# A minibinder against a pyridoxamine 5'-phosphate oxidase family protein

The surface covered by this binder was a stretch of β-strands bordered by loops and helices, with hydrophobic side chains lying among basic ones. It belonged to a pyridoxamine 5'-phosphate oxidase family protein from Hyphomicrobiales, possibly a single domain of it. The 94-residue binder met it mainly through helices 3 and 4. All structures and binding effects described here were computed, not measured.

Target sequence: MLLNPELAGFITSPVMIIIGTRDDRNKPEIGRCVGSRVVPDTASVEVIISAWQWRRTVDNLLVNGQAAITFVRPSDYACYQVKGRARIRMATASDMDLSQAYIAAVTAALHEQGVLPAMSAVWLTNREAVVAQLSVETVSIKTPGQRAGTVLGVDHGFAAP

Starting binder: DESKEAVEILKEAFKKAFKGSDTEEVIEELLDDFPEDTDPEALWDIAAALDALYFGVRSGNKKAKKLAAALFAQEVKEVFGDDSLEEFVEEYLD

Structure prediction before any mutation:
Amino acid sequence: MLLNPELAGFITSPVMIIIGTRDDRNKPEIGRCVGSRVVPDTASVEVIISAWQWRRTVDNLLVNGQAAITFVRPSDYACYQVKGRARIRMATASDMDLSQAYIAAVTAALHEQGVLPAMSAVWLTNREAVVAQLSVETVSIKTPGQRAGTVLGVDHGFAAP
Amino acid sequence: DESKEAVEILKEAFKKAFKGSDTEEVIEELLDDFPEDTDPEALWDIAAALDALYFGVRSGNKKAKKLAAALFAQEVKEVFGDDSLEEFVEEYLD
Repeated sequence: MLLNPELAGFITSPVMIIIGTRDDRNKPEIGRCVGSRVVPDTASVEVIISAWQWRRTVDNLLVNGQAAITFVRPSDYACYQVKGRARIRMATASDMDLSQAYIAAVTAALHEQGVLPAMSAVWLTNREAVVAQLSVETVSIKTPGQRAGTVLGVDHGFAAP
Repeated sequence: DESKEAVEILKEAFKKAFKGSDTEEVIEELLDDFPEDTDPEALWDIAAALDALYFGVRSGNKKAKKLAAALFAQEVKEVFGDDSLEEFVEEYLD
């Protein structure tokens, strides 16, 4: 089963990307990602993370790979969360191009909502970037409304009841 | 019981975030104050919603503020099965 096209389009659009990790004592960390893509023909999502800014988050991923990634559209708070196990790799030049395009786009999207670029820049560095490739185990709809809390079936191509 | 105690902690976190407090400080207090046996994945969900609330509060968009608050309240309801935060948020936004 693959991530459906609507979700893949949402994940790769200018959305806020929030990543939750934990250390081996279950202490959680929240960080931000600065780029996303869906790996074709897989149930995998890649996100770009600054190891400079989010060192504890990256360290947690290296230790146990456990992650929850929440995607939120700034204009209407459409929201999806994916959970699974991630592996870390070095960012390539192509990953950095993606990250720079993402940063420009999400900065503009936030500015349209009244968040000044100087305010958003604090969270949007890609210095010492790594890539977390998450093998998606669950997808959840978090958008406020009737469907909130619905868990989607990633491996079987149907939604959970 | 412990669920009701956690919900009260979350109401305080919401107030601080909505008044424009530093989100990192609010999240750190939240993580320190929760019962030690709380599911770490549940903490991710709630903290992510609280972090997104920070942007909603700082936007010039009243709709985004309301939706960010609704996202936070729904995460608490999903995790704890308690919808008293939905009523709290509605009253607070009025």

Each candidate carried one or more substitutions in the binder and was compared with the parent sequence, meaning the best design up to that point.

## 1. p.Phe55Val and p.Gln74Ser

For p.Phe55Val with p.Gln74Ser, the model expected binding to rise. On helix 3, Phe55 had packed against the target's Met16, Arg32, Leu110, Val115 and Trp123, whereas valine kept to Met16 and Trp123. On helix 4, Ser74 still touched target Pro144 but gave up the glutamine's hydrogen bond to the backbone of target Gly145. Binder Ser59 and Gly60 also lost contact with target Gln113.

Smaller side chains may have let the helices settle more comfortably, though neither substitution was tested alone. Both were carried forward.

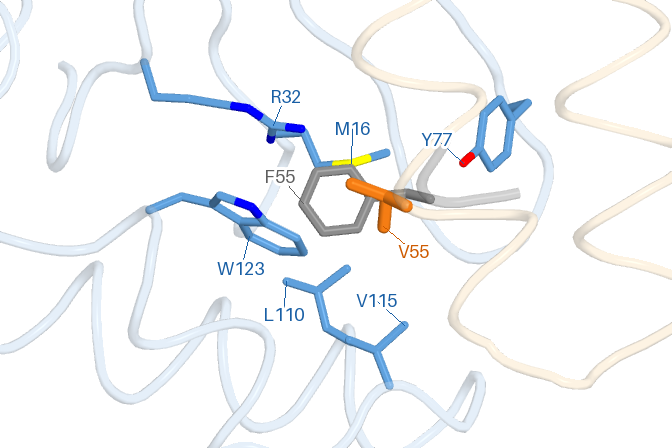
The p.Phe55Val site with target Met16, Arg32, Leu110, Val115 and Trp123, showing the old side chain in gray, the new one in orange and target residues in blue. Throughout, dashed lines are the polar contacts of just the one model drawn; a bond that most other predictions lack is treated as absent in the text.

## 2. p.Glu75Lys

With p.Glu75Lys introduced, predicted affinity fell sharply. Glu75, on helix 4, had lain against target Lys142 and formed a salt bridge with it. The variant could not be placed reliably on the target, probably because an attractive pair had become a repulsive one. The parent sequence was kept.

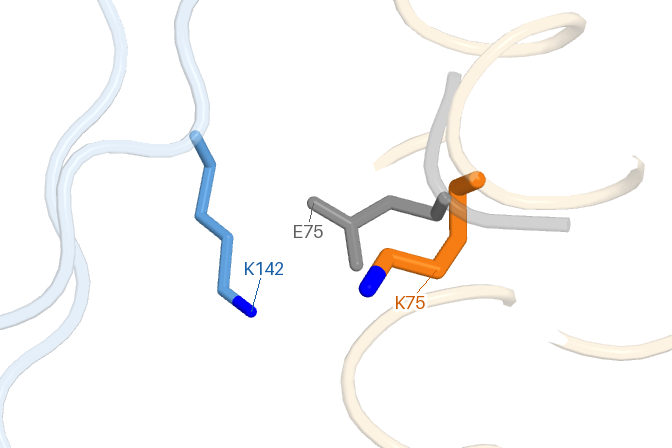
The p.Glu75Lys site beside target Lys142.

## 3. p.Trp44Leu

The p.Trp44Leu variant was predicted to bind about as strongly as the parent sequence. The helix 3 tryptophan had covered the target's Gly20, Thr21, Arg22, Ala67 and Ala68 and hydrogen-bonded to the Thr21 backbone. Leucine lost that bond and the alanine contacts but reached target Pro28.

Elsewhere, binder Asp45 lost its salt bridge to target Lys142, while binder Glu2 and Ile9 found contacts around target Arg25 to Pro28. The gains may have offset the losses. Trp44 stayed.

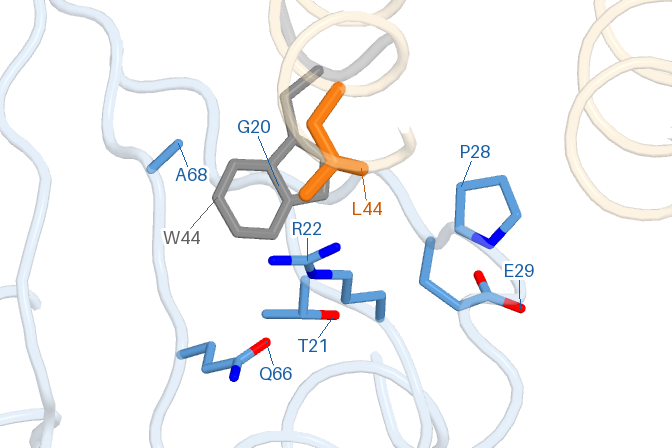
The p.Trp44Leu site with target Gly20, Thr21, Arg22, Pro28 and Ala68.

## 4. p.Ala47Trp, p.Gly56Tyr and p.Lys63Tyr

The candidate combining p.Ala47Trp, p.Gly56Tyr and p.Lys63Tyr behaved in the model as a severely compromised binder. On helix 3, Ala47 had rested on target Ile30, and the Gly56 backbone had hydrogen-bonded to target Tyr77. Lys63, on helix 4, had only grazed target Ser75.

No dependable binding arrangement emerged. Aromatic rings in place of closely fitted alanine and glycine plausibly caused crowding, but no single substitution could be blamed. None was kept.

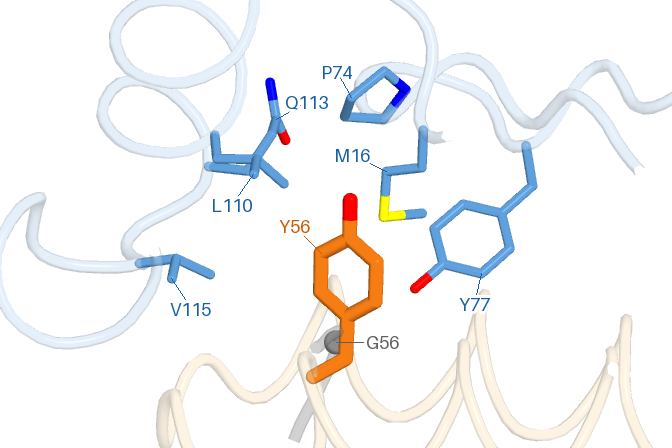
The p.Gly56Tyr site with target Met16, Pro74, Tyr77 and Gln113.

## 5. p.Asp32Trp

For p.Asp32Trp, the model expected binding to fall steeply. Binder Asp32, on helix 2, had just brushed target Lys27, and tryptophan made no lasting contact with the target. So faint a contact did not explain so large a change. The aspartate was retained.

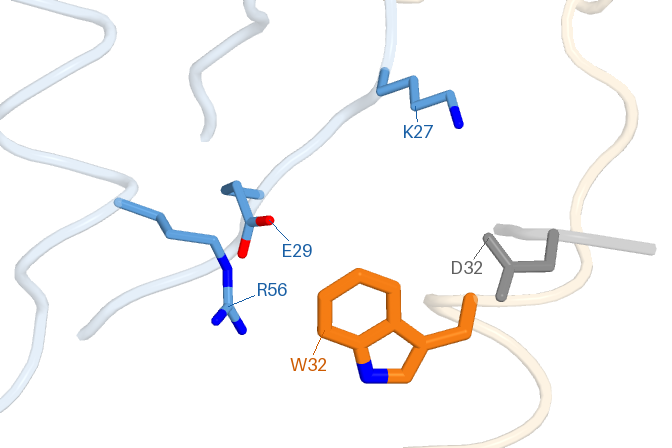
The p.Asp32Trp site with target Lys27, Glu29 and Arg56.

## 6. p.Leu71Gln

Once p.Leu71Gln was introduced, computed affinity fell. Leu71, on helix 4, had sat among the target's Val72, Tyr77, Cys79 and Pro144, while glutamine touched only Cys79 and Pro144. A polar amide sheds water at a cost and probably recovered little of it on this largely nonpolar patch. Leu71 remained.

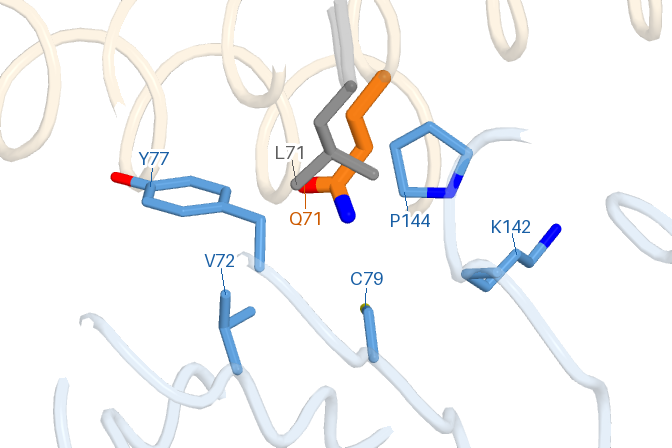
The p.Leu71Gln site with target Val72, Tyr77, Cys79 and Pro144.

## 7. p.Glu41Gln, p.Ala48Val and p.Asp51Glu

The variant with p.Glu41Gln, p.Ala48Val and p.Asp51Glu was predicted to bind far less strongly. Along helix 3, Glu41 had formed salt bridges with target Arg22 and Lys83, Ala48 had fitted against target Ile18 and Thr70, and Asp51 had paired with target Arg32.

The variant's position on the target was uncertain. These chemically modest changes removed a charge, added bulk and lengthened an acidic side chain, and any of them might have spoiled the fit. All were discarded.

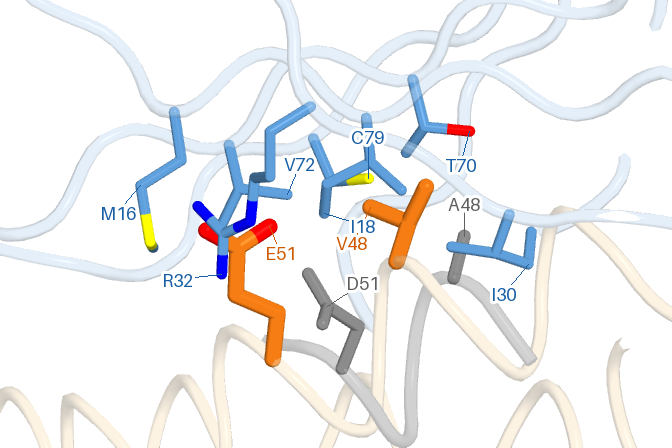
The p.Ala48Val and p.Asp51Glu sites with target Ile18, Ile30, Arg32 and Thr70, with the variant laid onto the earlier design's pose.

## 8. p.Asp32Met

Variant p.Asp32Met behaved computationally as a much poorer binder. Like tryptophan, methionine replaced the aspartate's glancing contact with target Lys27 with no steady contact of its own. Binder Leu31 also left target Pro28, which binder Ala6 now touched.

Since both hydrophobic replacements fared badly, the aspartate's charge or polarity may have helped to position helix 2, although the contacts did not establish this. The parent sequence stood.

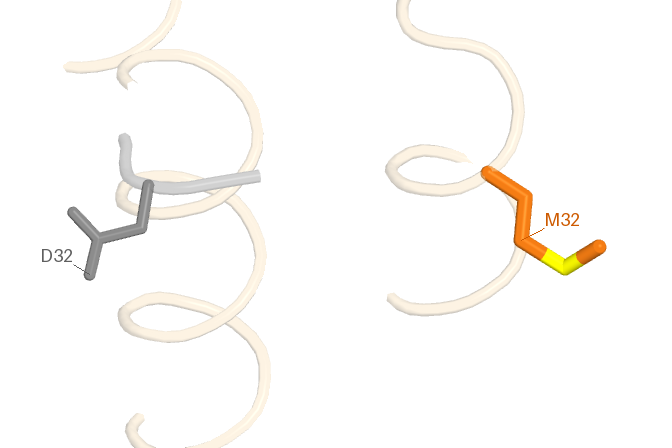
The p.Asp32Met site, with the old binder laid onto the new pose and no target residue close enough to draw.

## 9. p.Lys63Gln and p.Ala64Trp

For p.Lys63Gln with p.Ala64Trp, the model expected a large drop in binding. On helix 4, Lys63 and Ala64 had lightly touched target Ser75 and Tyr77, respectively. The variant yielded no trustworthy complex. Tryptophan may have been too large for the space beside Tyr77, but losing the lysine could also have mattered. Neither substitution was adopted.

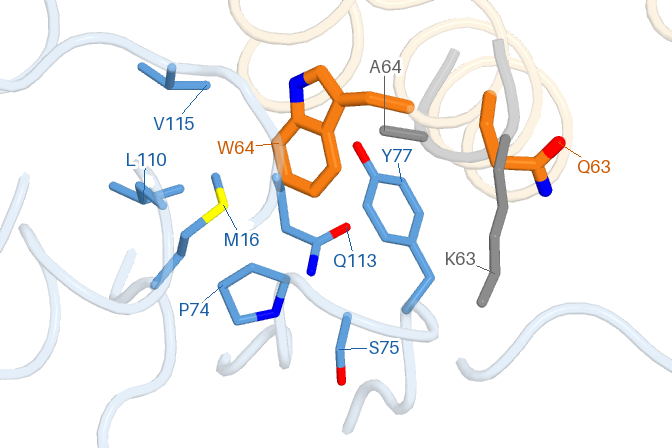
The p.Ala64Trp and p.Lys63Gln sites with target Pro74, Ser75, Tyr77 and Gln113.

## 10. p.Glu78His

With p.Glu78His in place, predicted affinity rose. Glu78, on helix 4, had formed a salt bridge with target Lys142 and packed against target Gly149, which histidine only skimmed. Binder Ser59 regained contact with target Gln113, and binder Ser74 left target Pro144.

The contacts offered no clear explanation. Binder Asp45 and Glu75 were also partners of Lys142, so another acid there may have been dispensable. His78 entered the parent sequence.

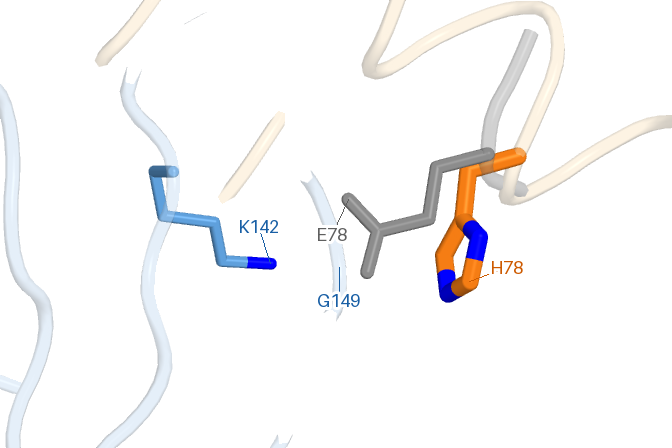
The p.Glu78His site with target Lys142 and Gly149.

## 11. p.Glu41Asp and p.Leu67Ala

The variant with p.Glu41Asp and p.Leu67Ala probably bound about as strongly as the parent sequence, according to the model. Asp41 preserved the salt bridges to target Arg22 and Lys83. On helix 4, binder Ala67 still met target Asp76 and Tyr77, as leucine had. Both shorter side chains apparently reached their partners in this setting. Neither was carried forward from this candidate.

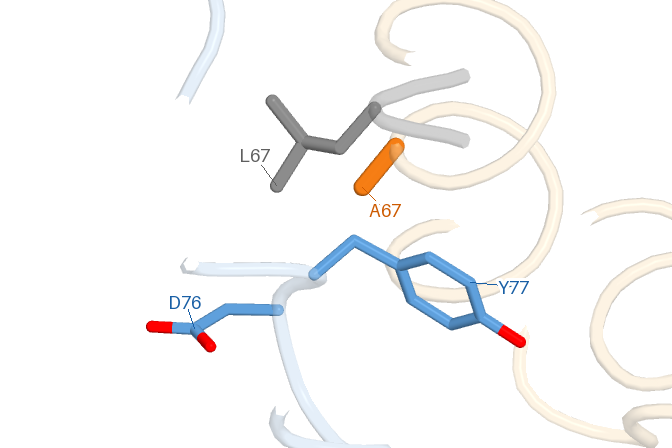
The p.Leu67Ala site with target Asp76 and Tyr77.

## 12. p.Gly56Lys and p.Ala70Gly

The candidate carrying p.Gly56Lys and p.Ala70Gly behaved as a badly weakened binder in the prediction. Gly56 had made its backbone hydrogen bond to target Tyr77, and Ala70, on helix 4, had rested against target Pro144. The model could not settle on a bound arrangement.

As in candidate 4, a large side chain at position 56 may have lacked room. However, glycine at position 70 also removed a methyl group and could have loosened the helix. Both were dropped.

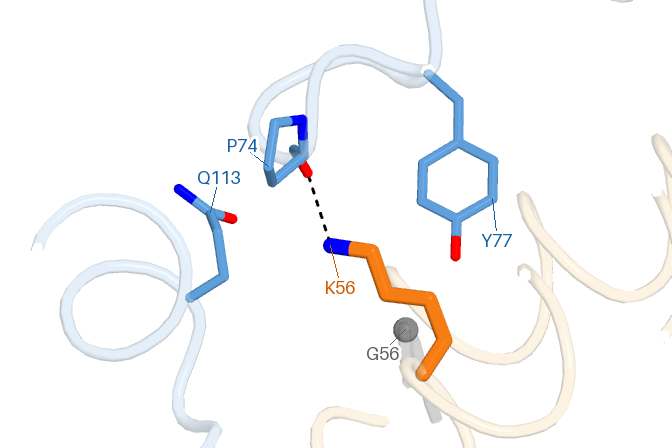
The p.Gly56Lys site with target Pro74, Tyr77 and Gln113.

## 13. p.Leu31Phe, p.Pro40Val and p.Leu67Ala

For p.Leu31Phe, p.Pro40Val and p.Leu67Ala together, the model expected stronger binding. On helix 2, Phe31 extended the leucine's contact with target Pro28 to Glu29 and Ile30. On helix 3, Val40 kept the proline's contacts with target Arg22 and Asn26 and added Pro28. Binder Ala67 again met target Asp76 and Tyr77.

Fuller nonpolar packing around Pro28 was a plausible reason for the gain, although no substitution was isolated. All three joined the parent sequence.

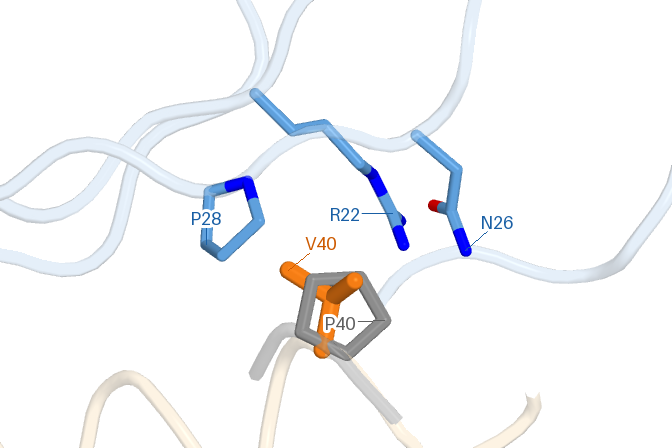
The p.Pro40Val site with target Arg22, Asn26 and Pro28.

## 14. p.Glu41Asp

With p.Glu41Asp introduced alone, modelled affinity fell sharply. The glutamate's salt bridges to target Arg22 and Lys83 gave way to a marginal contact with Lys83. Binder Phe31 also left target Pro28 and Ile30, and Trp44 lost its hydrogen bond to target Thr21.

Aspartate had kept both bridges in candidate 11, before Phe31 and Val40 were present. Those residues may have seated the binder so that only the longer glutamate could reach. Glu41 was kept.

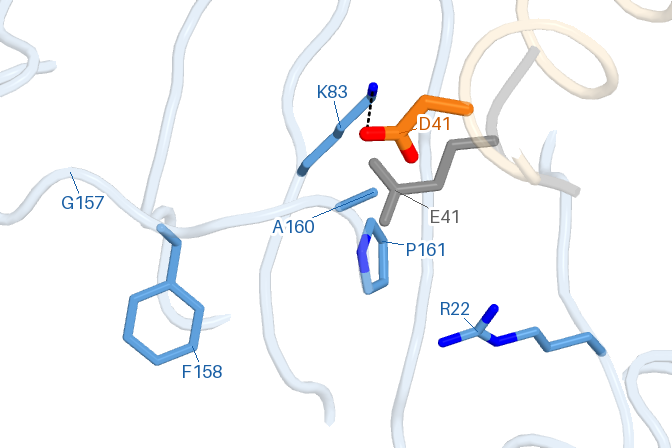
The p.Glu41Asp site with target Arg22 and Lys83.

## 15. p.Ala52Ser and p.Val55Ile

The variant with p.Ala52Ser and p.Val55Ile was expected to bind roughly as well as the parent sequence. On helix 3, Ser52 reproduced the alanine's packing against target Val72 and Tyr77 and its backbone hydrogen bond to Tyr77. Ile55, like valine, touched target Met16 and Trp123. The added hydroxyl and methylene groups seemed to be accommodated without finding new partners. The parent sequence was unchanged.

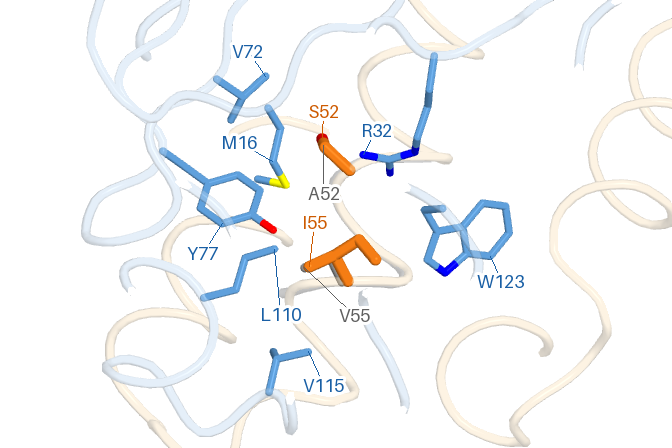
The p.Val55Ile and p.Ala52Ser sites with target Met16, Val72, Tyr77 and Trp123.

## 16. p.Leu43Phe

Variant p.Leu43Phe behaved in the model as a binder about equivalent to the parent sequence. On helix 3, phenylalanine packed against target Pro28, which leucine had scarcely reached. Meanwhile, binder Phe31 exchanged target Ile30 for Lys27, and binder Glu41 came near the like charge of target Asp155. These shifts may have cancelled any benefit, and the substitution was not adopted.

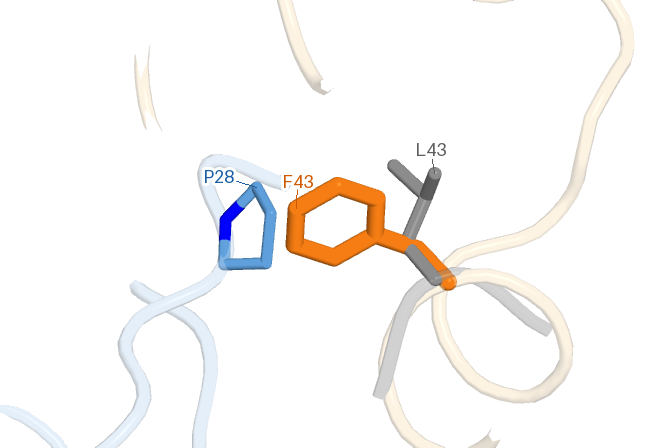
The p.Leu43Phe site beside target Pro28.

## 17. p.Glu36Asp and p.Leu43Lys

For p.Glu36Asp with p.Leu43Lys, the model expected binding to rise. Binder position 36, in a loop, had no persistent target contact with either acid, and Lys43 grazed target Pro28 much as leucine had. Binder Glu41 packed against target Lys83 but lost its bridge to Arg22, and Val40 left target Asn26.

These contacts did not account for the gain, which could have come from either substitution. Both were carried forward.

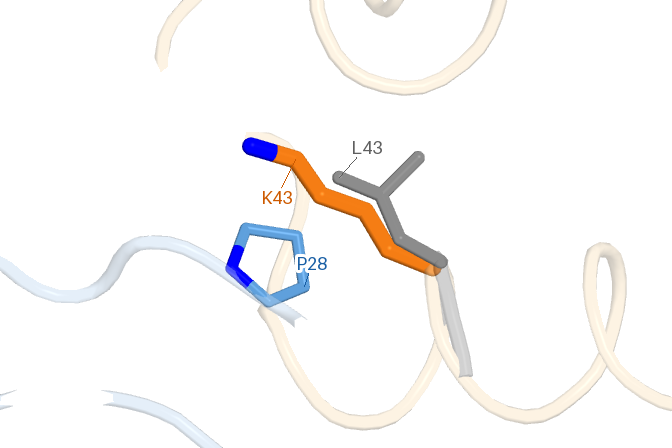
The p.Leu43Lys site beside target Pro28.

## 18. p.Val79Ala

With p.Val79Ala introduced, predicted affinity declined. Neither residue at this helix 4 position made steady contact with the target. Nearby, binder Ala67 lost target Asp76, and binder Ala70 replaced Ser74 against target Pro144. Valine may have supported the helix from within the binder, and it was retained.

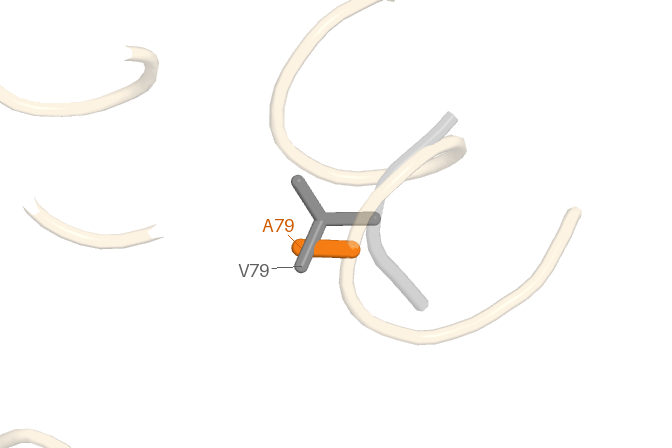
The p.Val79Ala site, with no target residue close enough to draw.

## The resulting design

Candidate 17 was the best overall, with a confidently modelled interface and much stronger predicted binding than the starting design. It carried p.Leu31Phe, p.Glu36Asp, p.Pro40Val, p.Leu43Lys, p.Phe55Val, p.Leu67Ala, p.Gln74Ser and p.Glu78His.

Final binder: DESKEAVEILKEAFKKAFKGSDTEEVIEELFDDFPDDTDVEAKWDIAAALDALYVGVRSGNKKAKKAAAALFASEVKHVFGDDSLEEFVEEYLD

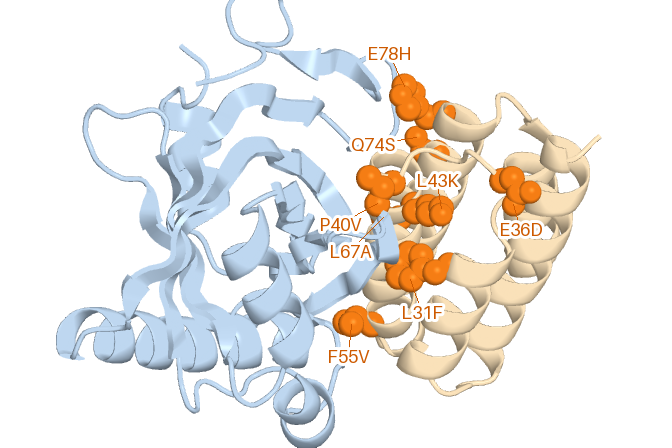
The final complex, with the target in pale blue, the binder in pale orange and side chains that differ from the start as orange spheres.

## What the predictions favored

The predictions favored acidic side chains facing the target's basic residues, most clearly binder Glu75 against Lys142 and Glu41 against Lys83. Binder Asp45 and Asp51 also paired with target Lys142 and Arg32, although neither was tested alone. The acid at binder position 78 was dispensable.

Nonpolar packing formed much of the remaining interface. The best design placed Leu71 by target Cys79 and Pro144, Val55 by target Met16 and Trp123, and Phe31 and Val40 around target Pro28. Trp44 covered target Gly20 to Arg22, though leucine served about as well. Small residues remained at binder positions 47, 48, 52, 56 and 64, where helices 3 and 4 approached the target, and the loop from binder Ser59 to Asn61 hydrogen-bonded to target Gln113.

The predictions argued against a positive charge at binder position 75, a polar amide at 71, hydrophobic replacements for Asp32, and trimming Val79. Shortening Glu41 was costly once Phe31 and Val40 were present. Added bulk at positions 47, 48, 56 and 64 also looked risky, although that evidence came only from combined substitutions.